Designing a nanobody against a FeoA-like domain

How can a binder's loops satisfy the backbone hydrogen-bonding groups of a β-strand while also fitting the mix of oily, aromatic and charged side chains around it? That is the problem at this site on the ferrous iron transporter FeoA-like domain-containing protein from Thermodesulfobacteriota.

Target sequence, possibly one domain of the protein: MENTHHQHLPPAFPLAMATEGESVRIVSLRQGRKIQEKLLSMGIKVNDKIEVIHRQGKGAILIAKGSNRYAFGGGMALKIEVTREN

Starting nanobody (VHH): DVQLVESGGGLVQPGGSLRLSCAASGRSIFSNVNGWFRQAPGKAREFVVAILNFGGRVDAVSLEGRFTISRDNAKNTVYLQINSLRPEDTAVYYCASAEPSFAVNIFNPEDYKYWGQGTLVTVSS

Predicted starting complex, target first:
Amino acid sequence: MENTHHQHLPPAFPLAMATEGESVRIVSLRQGRKIQEKLLSMGIKVNDKIEVIHRQGKGAILIAKGSNRYAFGGGMALKIEVTREN
Amino acid sequence: DVQLVESGGGLVQPGGSLRLSCAASGRSIFSNVNGWFRQAPGKAREFVVAILNFGGRVDAVSLEGRFTISRDNAKNTVYLQINSLRPEDTAVYYCASAEPSFAVNIFNPEDYKYWGQGTLVTVSS
Repeated sequence: MENTHHQHLPPAFPLAMATEGESVRIVSLRQGRKIQEKLLSMGIKVNDKIEVIHRQGKGAILIAKGSNRYAFGGGMALKIEVTREN
Repeated sequence: DVQLVESGGGLVQPGGSLRLSCAASGRSIFSNVNGWFRQAPGKAREFVVAILNFGGRVDAVSLEGRFTISRDNAKNTVYLQINSLRPEDTAVYYCASAEPSFAVNIFNPEDYKYWGQGTLVTVSS
């Protein structure tokens, strides 16, 4: 049962702003259809749980999804929206 | 528009070490994901190690840290140091590079756009 009384639906924010070690859930791929289809073919989709492994500043980010590791360029990471996953 | 050329392969004894080089030309690969793969006879090409443009590194866990990637951006060159060589390390070693404008699955060779021709490493005694 989802408890509708929790008042802290996490706000969406860019993947590029996530902190190393943080677990996040993808809520939006703010990309054109061609790019979204590419990401899906690589195994990246909305509702995926991912962990931030490395980042440097507001640029490129390395994430884990299961046993896979994905590097996102800074532009891509700015357009992927996530929420915190605890 | 990027050409990659590996060098430094050869015959080595078990327990030895070898340093491979991957010289890039055409354009800088500094901002790319740069990696090494290998292919032993009769086996699929497998991921060895990669270095990201911000210095992050991803290693194949099964290789037990014996493989170290480094780079010299001024020379547009990536290196692979192979230590404690074993007969099962015998393979053709490939340098690969992926542009960072998309997501790159680090372990998936199909996500790397540029490839060298390979350099053979043979470990025998």

Every structure here, and every verdict on whether binding improves, worsens or holds, comes from computation rather than measurement. Residues are numbered sequentially along each chain, not by an antibody scheme.

Initially, the binder's CDR3 loop makes backbone hydrogen bonds from Pro100, Val104 and Ile106 to target Gly73, Ala71 and Arg69, respectively. Its CDR2 loop rests on target His54, Gln56, Ala60, Ile61 and Leu62. Each candidate mutates the template, the best binder so far, and is compared with it.

1. What does V104Y+N105D do? Result: A large predicted loss, so the template stays. In the template, binder Val104 pairs with the backbone of target Ala71, and binder Asn105 lies against target Tyr70. The candidate cannot be placed reliably. Added bulk or negative charge may disturb the paired segment, but the effects cannot be separated.

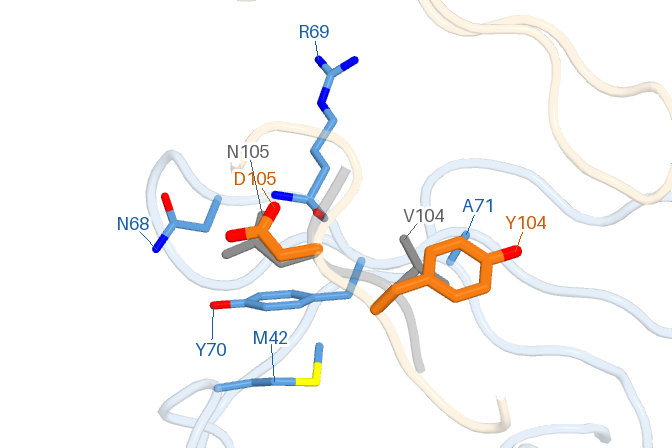
V104Y+N105D near target Met42, Tyr70 and Ala71, with old side chains gray, new ones orange and target residues blue. Only one of the repeated predictions is pictured each time, with dashes for its possible hydrogen bonds; a bond that most other predictions lack is treated as absent in the text.

2. How does V104L+I106E fare? Result: It is computed to be highly unfavorable and is dropped. Both binder positions normally bond to the target's backbone, and Ile106 also leans on target Arg69. No dependable arrangement emerges. Although glutamate could attract arginine, hydrocarbon packing may matter more here; the leucine could also be responsible.

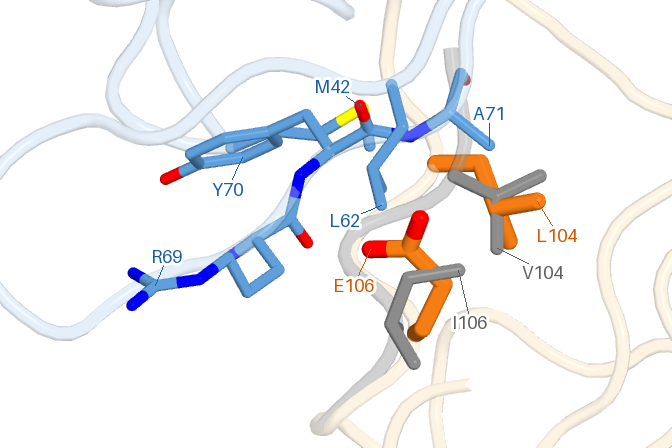
V104L+I106E laid onto the template's pose, near target Met42, Leu62, Arg69 and Ala71.

3. What happens when L52A shortens a CDR2 side chain? Result: It is predicted to be harmless but no improvement, and the template keeps Leu52. The leucine touches target Leu62, whereas alanine only grazes target Ala71. Binder Phe54 leaves target Ile61, while binder Asn53 and Phe102 reach target Ala60 and Lys38, respectively, perhaps compensating.

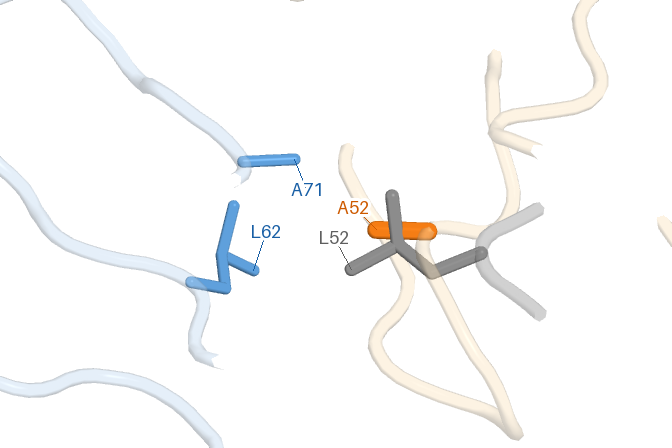
L52A beside target Leu62 and Ala71.

4. What comes of A103V+F107Q? Result: A predicted gain, making this the template. Binder Val103 keeps alanine's contacts with target Met42 and Phe72 and adds Leu39 and Tyr70. Where binder Phe107 rested on target Asn68 and Arg69, glutamine hydrogen-bonds to the backbone of Ser67 and Arg69. Binder Phe102 also gains a backbone bond to target Gly73. Fuller hydrophobic packing and new polar bonds may both contribute.

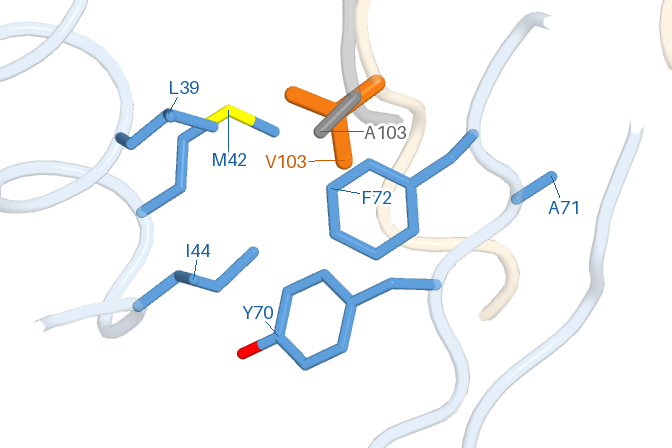
A103V among target Leu39, Met42, Tyr70 and Phe72.

5. Does G56D+V103I change the picture? Result: The candidate is expected to be a weaker binder and is set aside. Binder Ile103 reaches the same target residues as valine. Binder Gly56 scarcely meets target His54; aspartate presses against it and hydrogen-bonds to target Gln56, while binder Phe54 loses that histidine. Crowding at either position could outweigh the new bond.

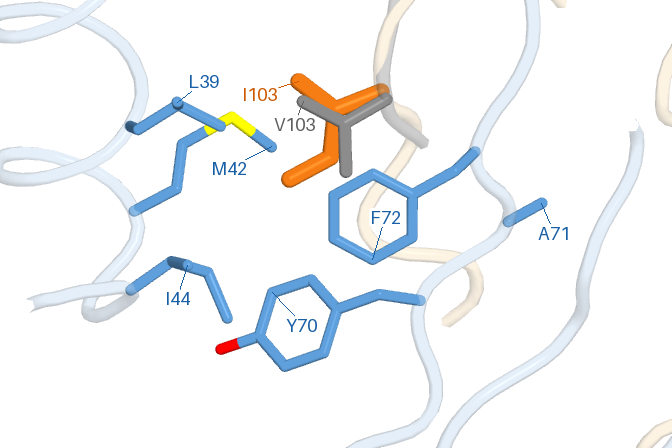
V103I among target Leu39, Met42, Tyr70 and Phe72.

6. What is the effect of F102E? Result: It is expected to hurt greatly, so Phe102 stays. This binder ring lies on target Ile35 and Met76, and its backbone bonds to target Gly73. With glutamate, the complex has no trustworthy structure. A charged carboxylate is probably a poor partner for those nonpolar side chains.

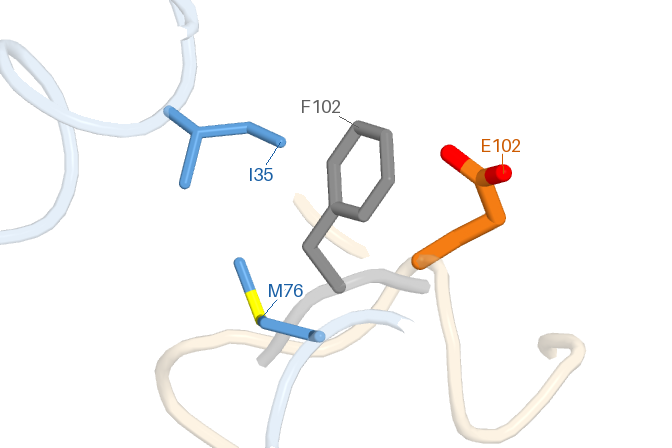
F102E beside target Ile35 and Met76.

7. How does the site respond to I106W? Result: A large loss is predicted, and the mutation is discarded. Binder Ile106 fits against target Arg69 and Ala71 while bonding to the Arg69 backbone. The tryptophan candidate finds no convincing placement, suggesting that its broad ring system does not fit where isoleucine does.

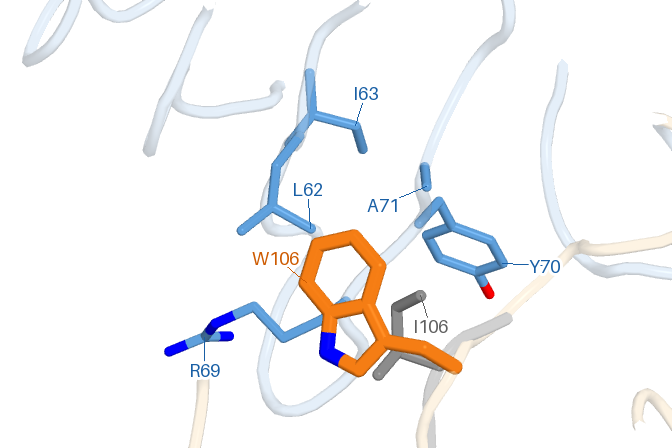
I106W laid onto the template's pose, near target Leu62, Arg69, Tyr70 and Ala71.

8. What about G56L+I106Y? Result: The pair is predicted to be very harmful and is not kept. Binder Gly56 sits at the edge of target His54, and binder Ile106 against target Arg69 and Ala71; their replacements cannot be located with confidence. Tyrosine may share tryptophan's shape problem, though losing the flexible glycine could also matter.

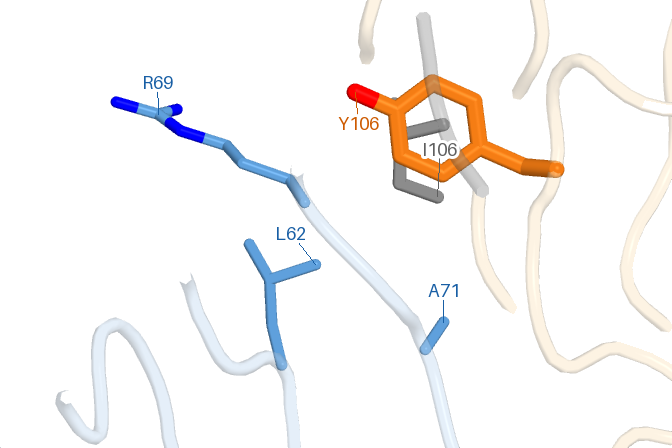
I106Y near target Leu62, Arg69 and Ala71.

9. Where does F54E+F102Y lead? Result: It is computed to be favorable and becomes the template. Binder Tyr102 preserves phenylalanine's contacts with target Ile35, Met76 and Gly73. Binder Phe54 covered target His54, Ala60, Ile61 and Leu62, whereas glutamate merely skims His54 and Gln56. However, binder Leu52 now reaches target Ala60, and binder Asn53 meets target His54 and Gln56. CDR2 may settle better, but neither mutation can be credited alone.

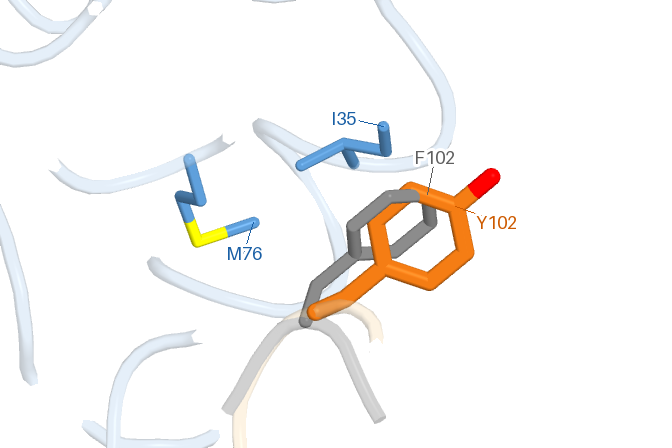
F102Y beside target Ile35 and Met76.

10. What follows from Y102K+Q107P? Result: A much weaker binder is expected, and the template stands. The nanobody sits differently. Its Lys102 only brushes target Lys38, abandoning tyrosine's contacts with target Ile35, Met76 and Gly73. Its Pro107 touches target Ala71 and lacks glutamine's bonds to target Ser67 and Arg69. Both lysine's charge and proline's inability to donate hydrogen bonds are plausible causes.

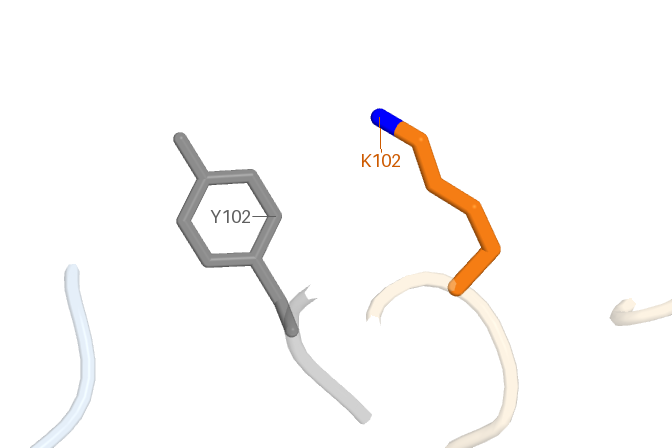
Y102K with the old binder laid onto the new pose, and no target residue close enough to draw.

11. What does trimming one carbon with I106V do? Result: The predicted loss is large, so isoleucine remains. In this template, binder Ile106 contacts target Leu62, Arg69 and Tyr70 and bonds to the Arg69 backbone. Valine instead touches and bonds to target Ala71. Since larger residues also fare poorly, isoleucine's particular shape may hold the strands in register.

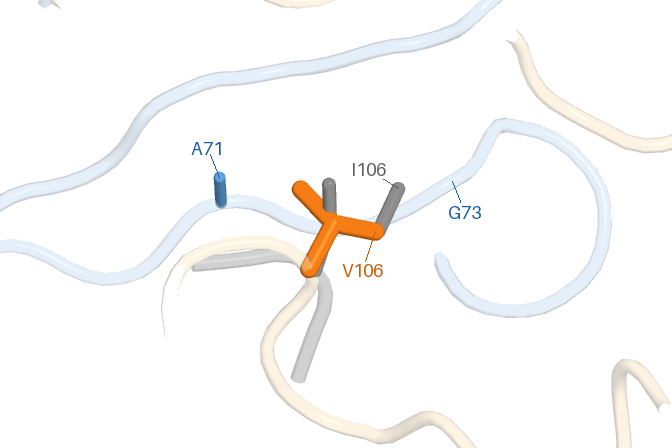
I106V with the old binder laid onto the new pose, near target Ala71 and Gly73.

12. How do the rings of V103F+V104W fare? Result: They are computed to be strongly unfavorable, and both valines stay. Binder Val103 nestles among target Leu39, Met42, Tyr70 and Phe72, while binder Val104 pairs with target Ala71. No reliable complex is obtained, possibly because the added bulk holds the backbones apart.

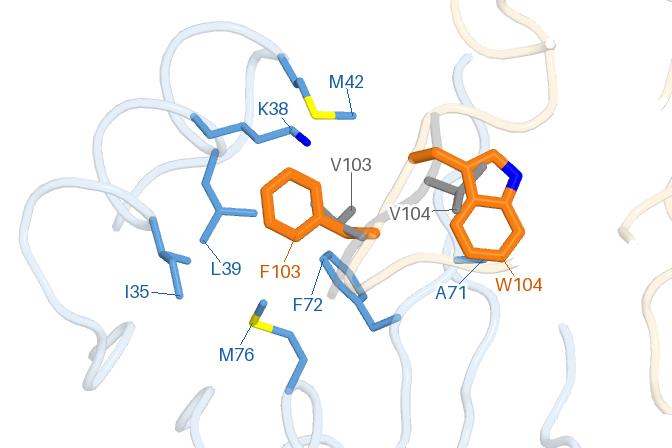
V103F+V104W near target Leu39, Met42, Ala71, Phe72 and Met76.

13. What does N53F+V58I do in CDR2? Result: It is expected to hurt considerably and is dropped. Binder residue 53 shifts from target His54 and Gln56 to Gln56 and Ala60, and binder residue 58 keeps target Leu62 but loses Arg69. Binder Leu52 and Pro100 both leave target Ala60, and the proline loses its bond to target Gly73. The disturbance thus appears to spread into CDR3.

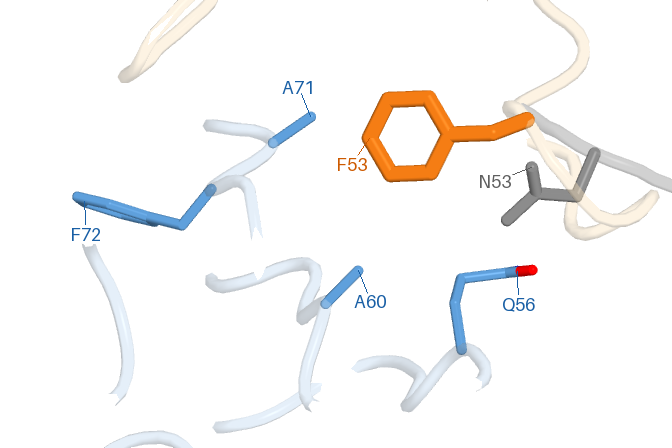
N53F with the old binder laid onto the new pose, near target Gln56, Ala60, Ala71 and Phe72.

14. And N53M by itself? Result: A large predicted loss leaves the template unchanged. Methionine touches target Gly57 in place of asparagine's partners, His54 and Gln56. Binder Leu52 and Glu54 find new contacts, but Leu52 and Pro100 lose target Ala60, and binder Ile106 loses target Tyr70. A compact polar residue may seat the loops better than a larger oily one.

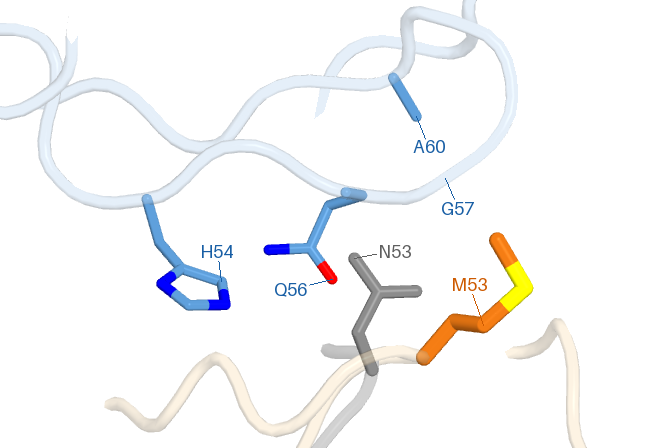
N53M near target His54, Gln56, Gly57 and Ala60.

15. What does lengthening an amide with N105Q do? Result: It is predicted to be helpful and is carried into the template. Binder Gln105 rests on target Tyr70, as asparagine did, and binder Val103 now reaches target Met76 too. The longer, still neutral side chain may let CDR3 settle more snugly, although its own contacts do not explain the gain.

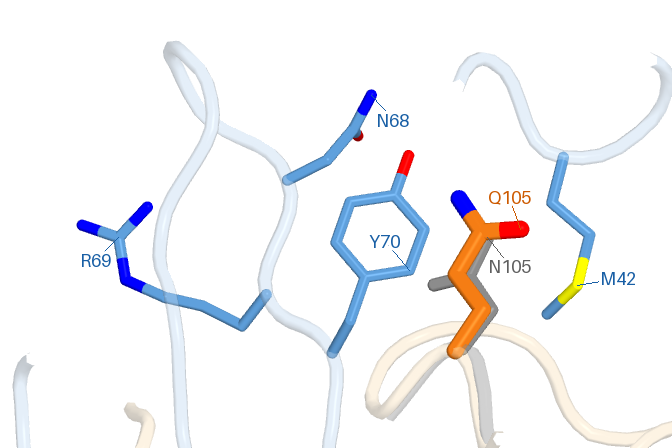
N105Q near target Met42, Asn68, Arg69 and Tyr70.

16. How does G56N+Y102E compare? Result: This is expected to be a far weaker binder and is not adopted. Binder Gly56 lies lightly against target His54 and Leu62, while binder Tyr102 covers target Met76 and bonds to Gly73. The candidate's placement is uncertain. Given F102E, suspicion falls on the glutamate, though this pair does not isolate it.

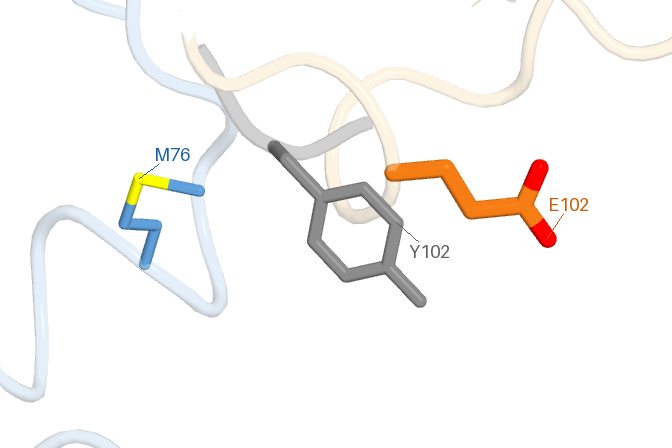
Y102E beside target Met76.

17. What does Y102E do alone? Result: It is computed to be very unfavorable, so tyrosine stays. Binder Tyr102's contacts with target Met76 and Gly73 give way to no credible arrangement. Glutamate therefore suffices for a large predicted loss, supporting the inference that this patch prefers a ring to a charge.

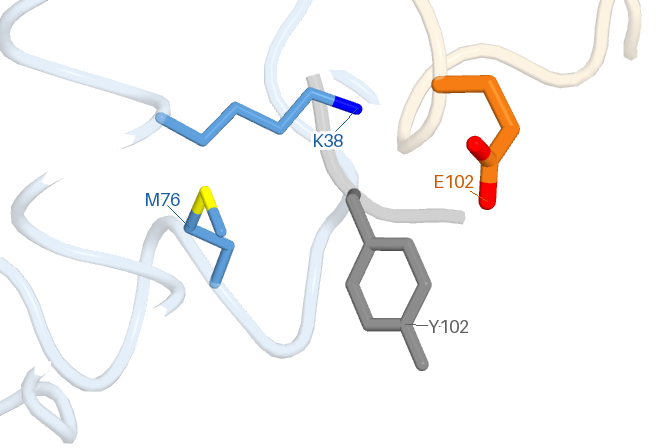
Y102E laid onto the template's pose, near target Lys38 and Met76.

18. What is the outcome of G56N+D111S? Result: A predicted loss, and the template is retained. Unlike glycine, binder Asn56 packs against and hydrogen-bonds to target His54. Yet binder Asn53 loses target His54 and Gln56, and binder Leu52 loses target Ala60. Binder residue 111 hardly meets target Met42 in either form. As with G56D, a new side chain may displace useful neighbors, though D111S could contribute.

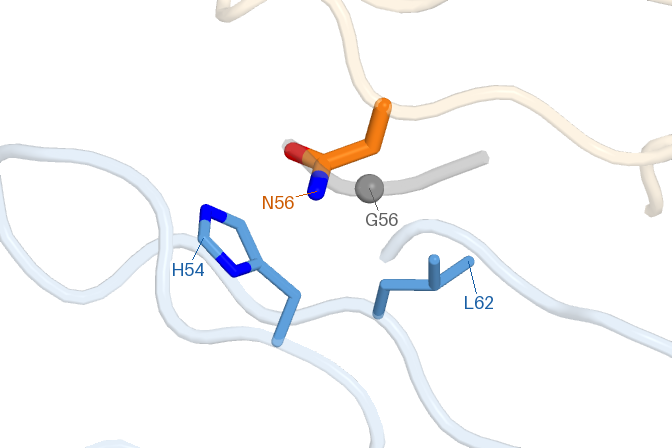
G56N beside target His54 and Leu62.

19. What difference does G55S+P100A make? Result: Predicted binding is about the same, and the template stays. Binder Ala100 keeps proline's backbone bond to target Gly73 but not its contact with Ala60. Binder residue 55 remains at the fringe near target His54. Binder Asn53 and Ile106 lose target His54 and Leu62, respectively, at little apparent cost, perhaps because the backbone pairing survives.

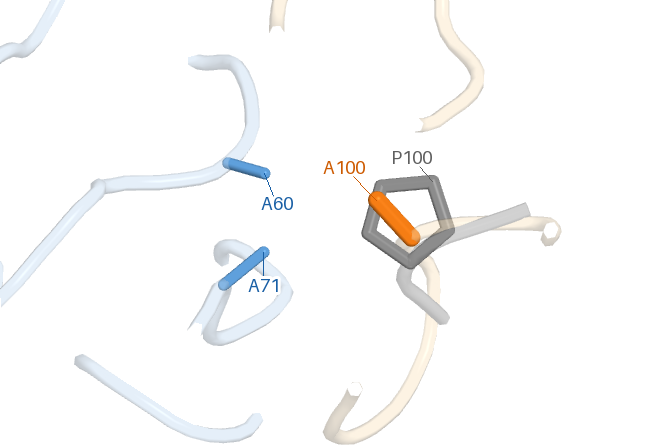
P100A near target Ala60 and Ala71.

Which design is best overall? It is candidate 15, carrying F54E+F102Y+A103V+N105Q+F107Q. It is expected to be a much stronger binder than the starting nanobody, and its interface is modelled with confidence.

Final sequence: DVQLVESGGGLVQPGGSLRLSCAASGRSIFSNVNGWFRQAPGKAREFVVAILNEGGRVDAVSLEGRFTISRDNAKNTVYLQINSLRPEDTAVYYCASAEPSYVVQIQNPEDYKYWGQGTLVTVSS

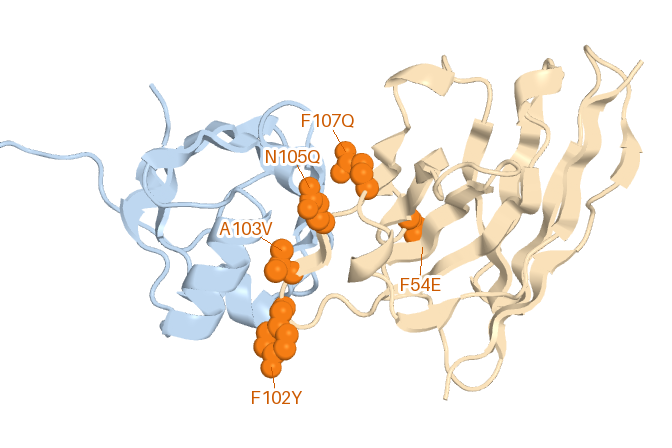
The whole final complex, with the target pale blue, the binder pale orange and side chains that differ from the start as orange spheres.

What does this target want from a binder? The predictions favor a CDR3 that pairs with its backbone: binder residues 100 and 102 with target Gly73, 104 with Ala71, and 106 with Arg69. Along that stretch they favor an aromatic ring at binder position 102 over target Met76, valine at 103 among target Leu39, Met42, Tyr70, Phe72 and Met76, and isoleucine at 106 against target Leu62, Arg69 and Tyr70. Glutamine suits binder position 105, on target Tyr70, and appears to suit 107, where it bonds to the backbone of target Ser67 and Arg69.

In the binder's CDR2, the predictions favor Asn53 against target His54 and Gln56, and probably glycine at 56. Binder Leu52 and Val58 cover target Leu62, although position 52, like 55 and 100, tolerates a small replacement.

The clearest things to avoid in the binder are glutamate at 102, tryptophan or valine at 106, and methionine at 53. Residues larger than valine at 103 or 104, aspartate at 105 and proline at 107 also accompany predicted losses, but only in paired mutations, so their individual effects remain uncertain.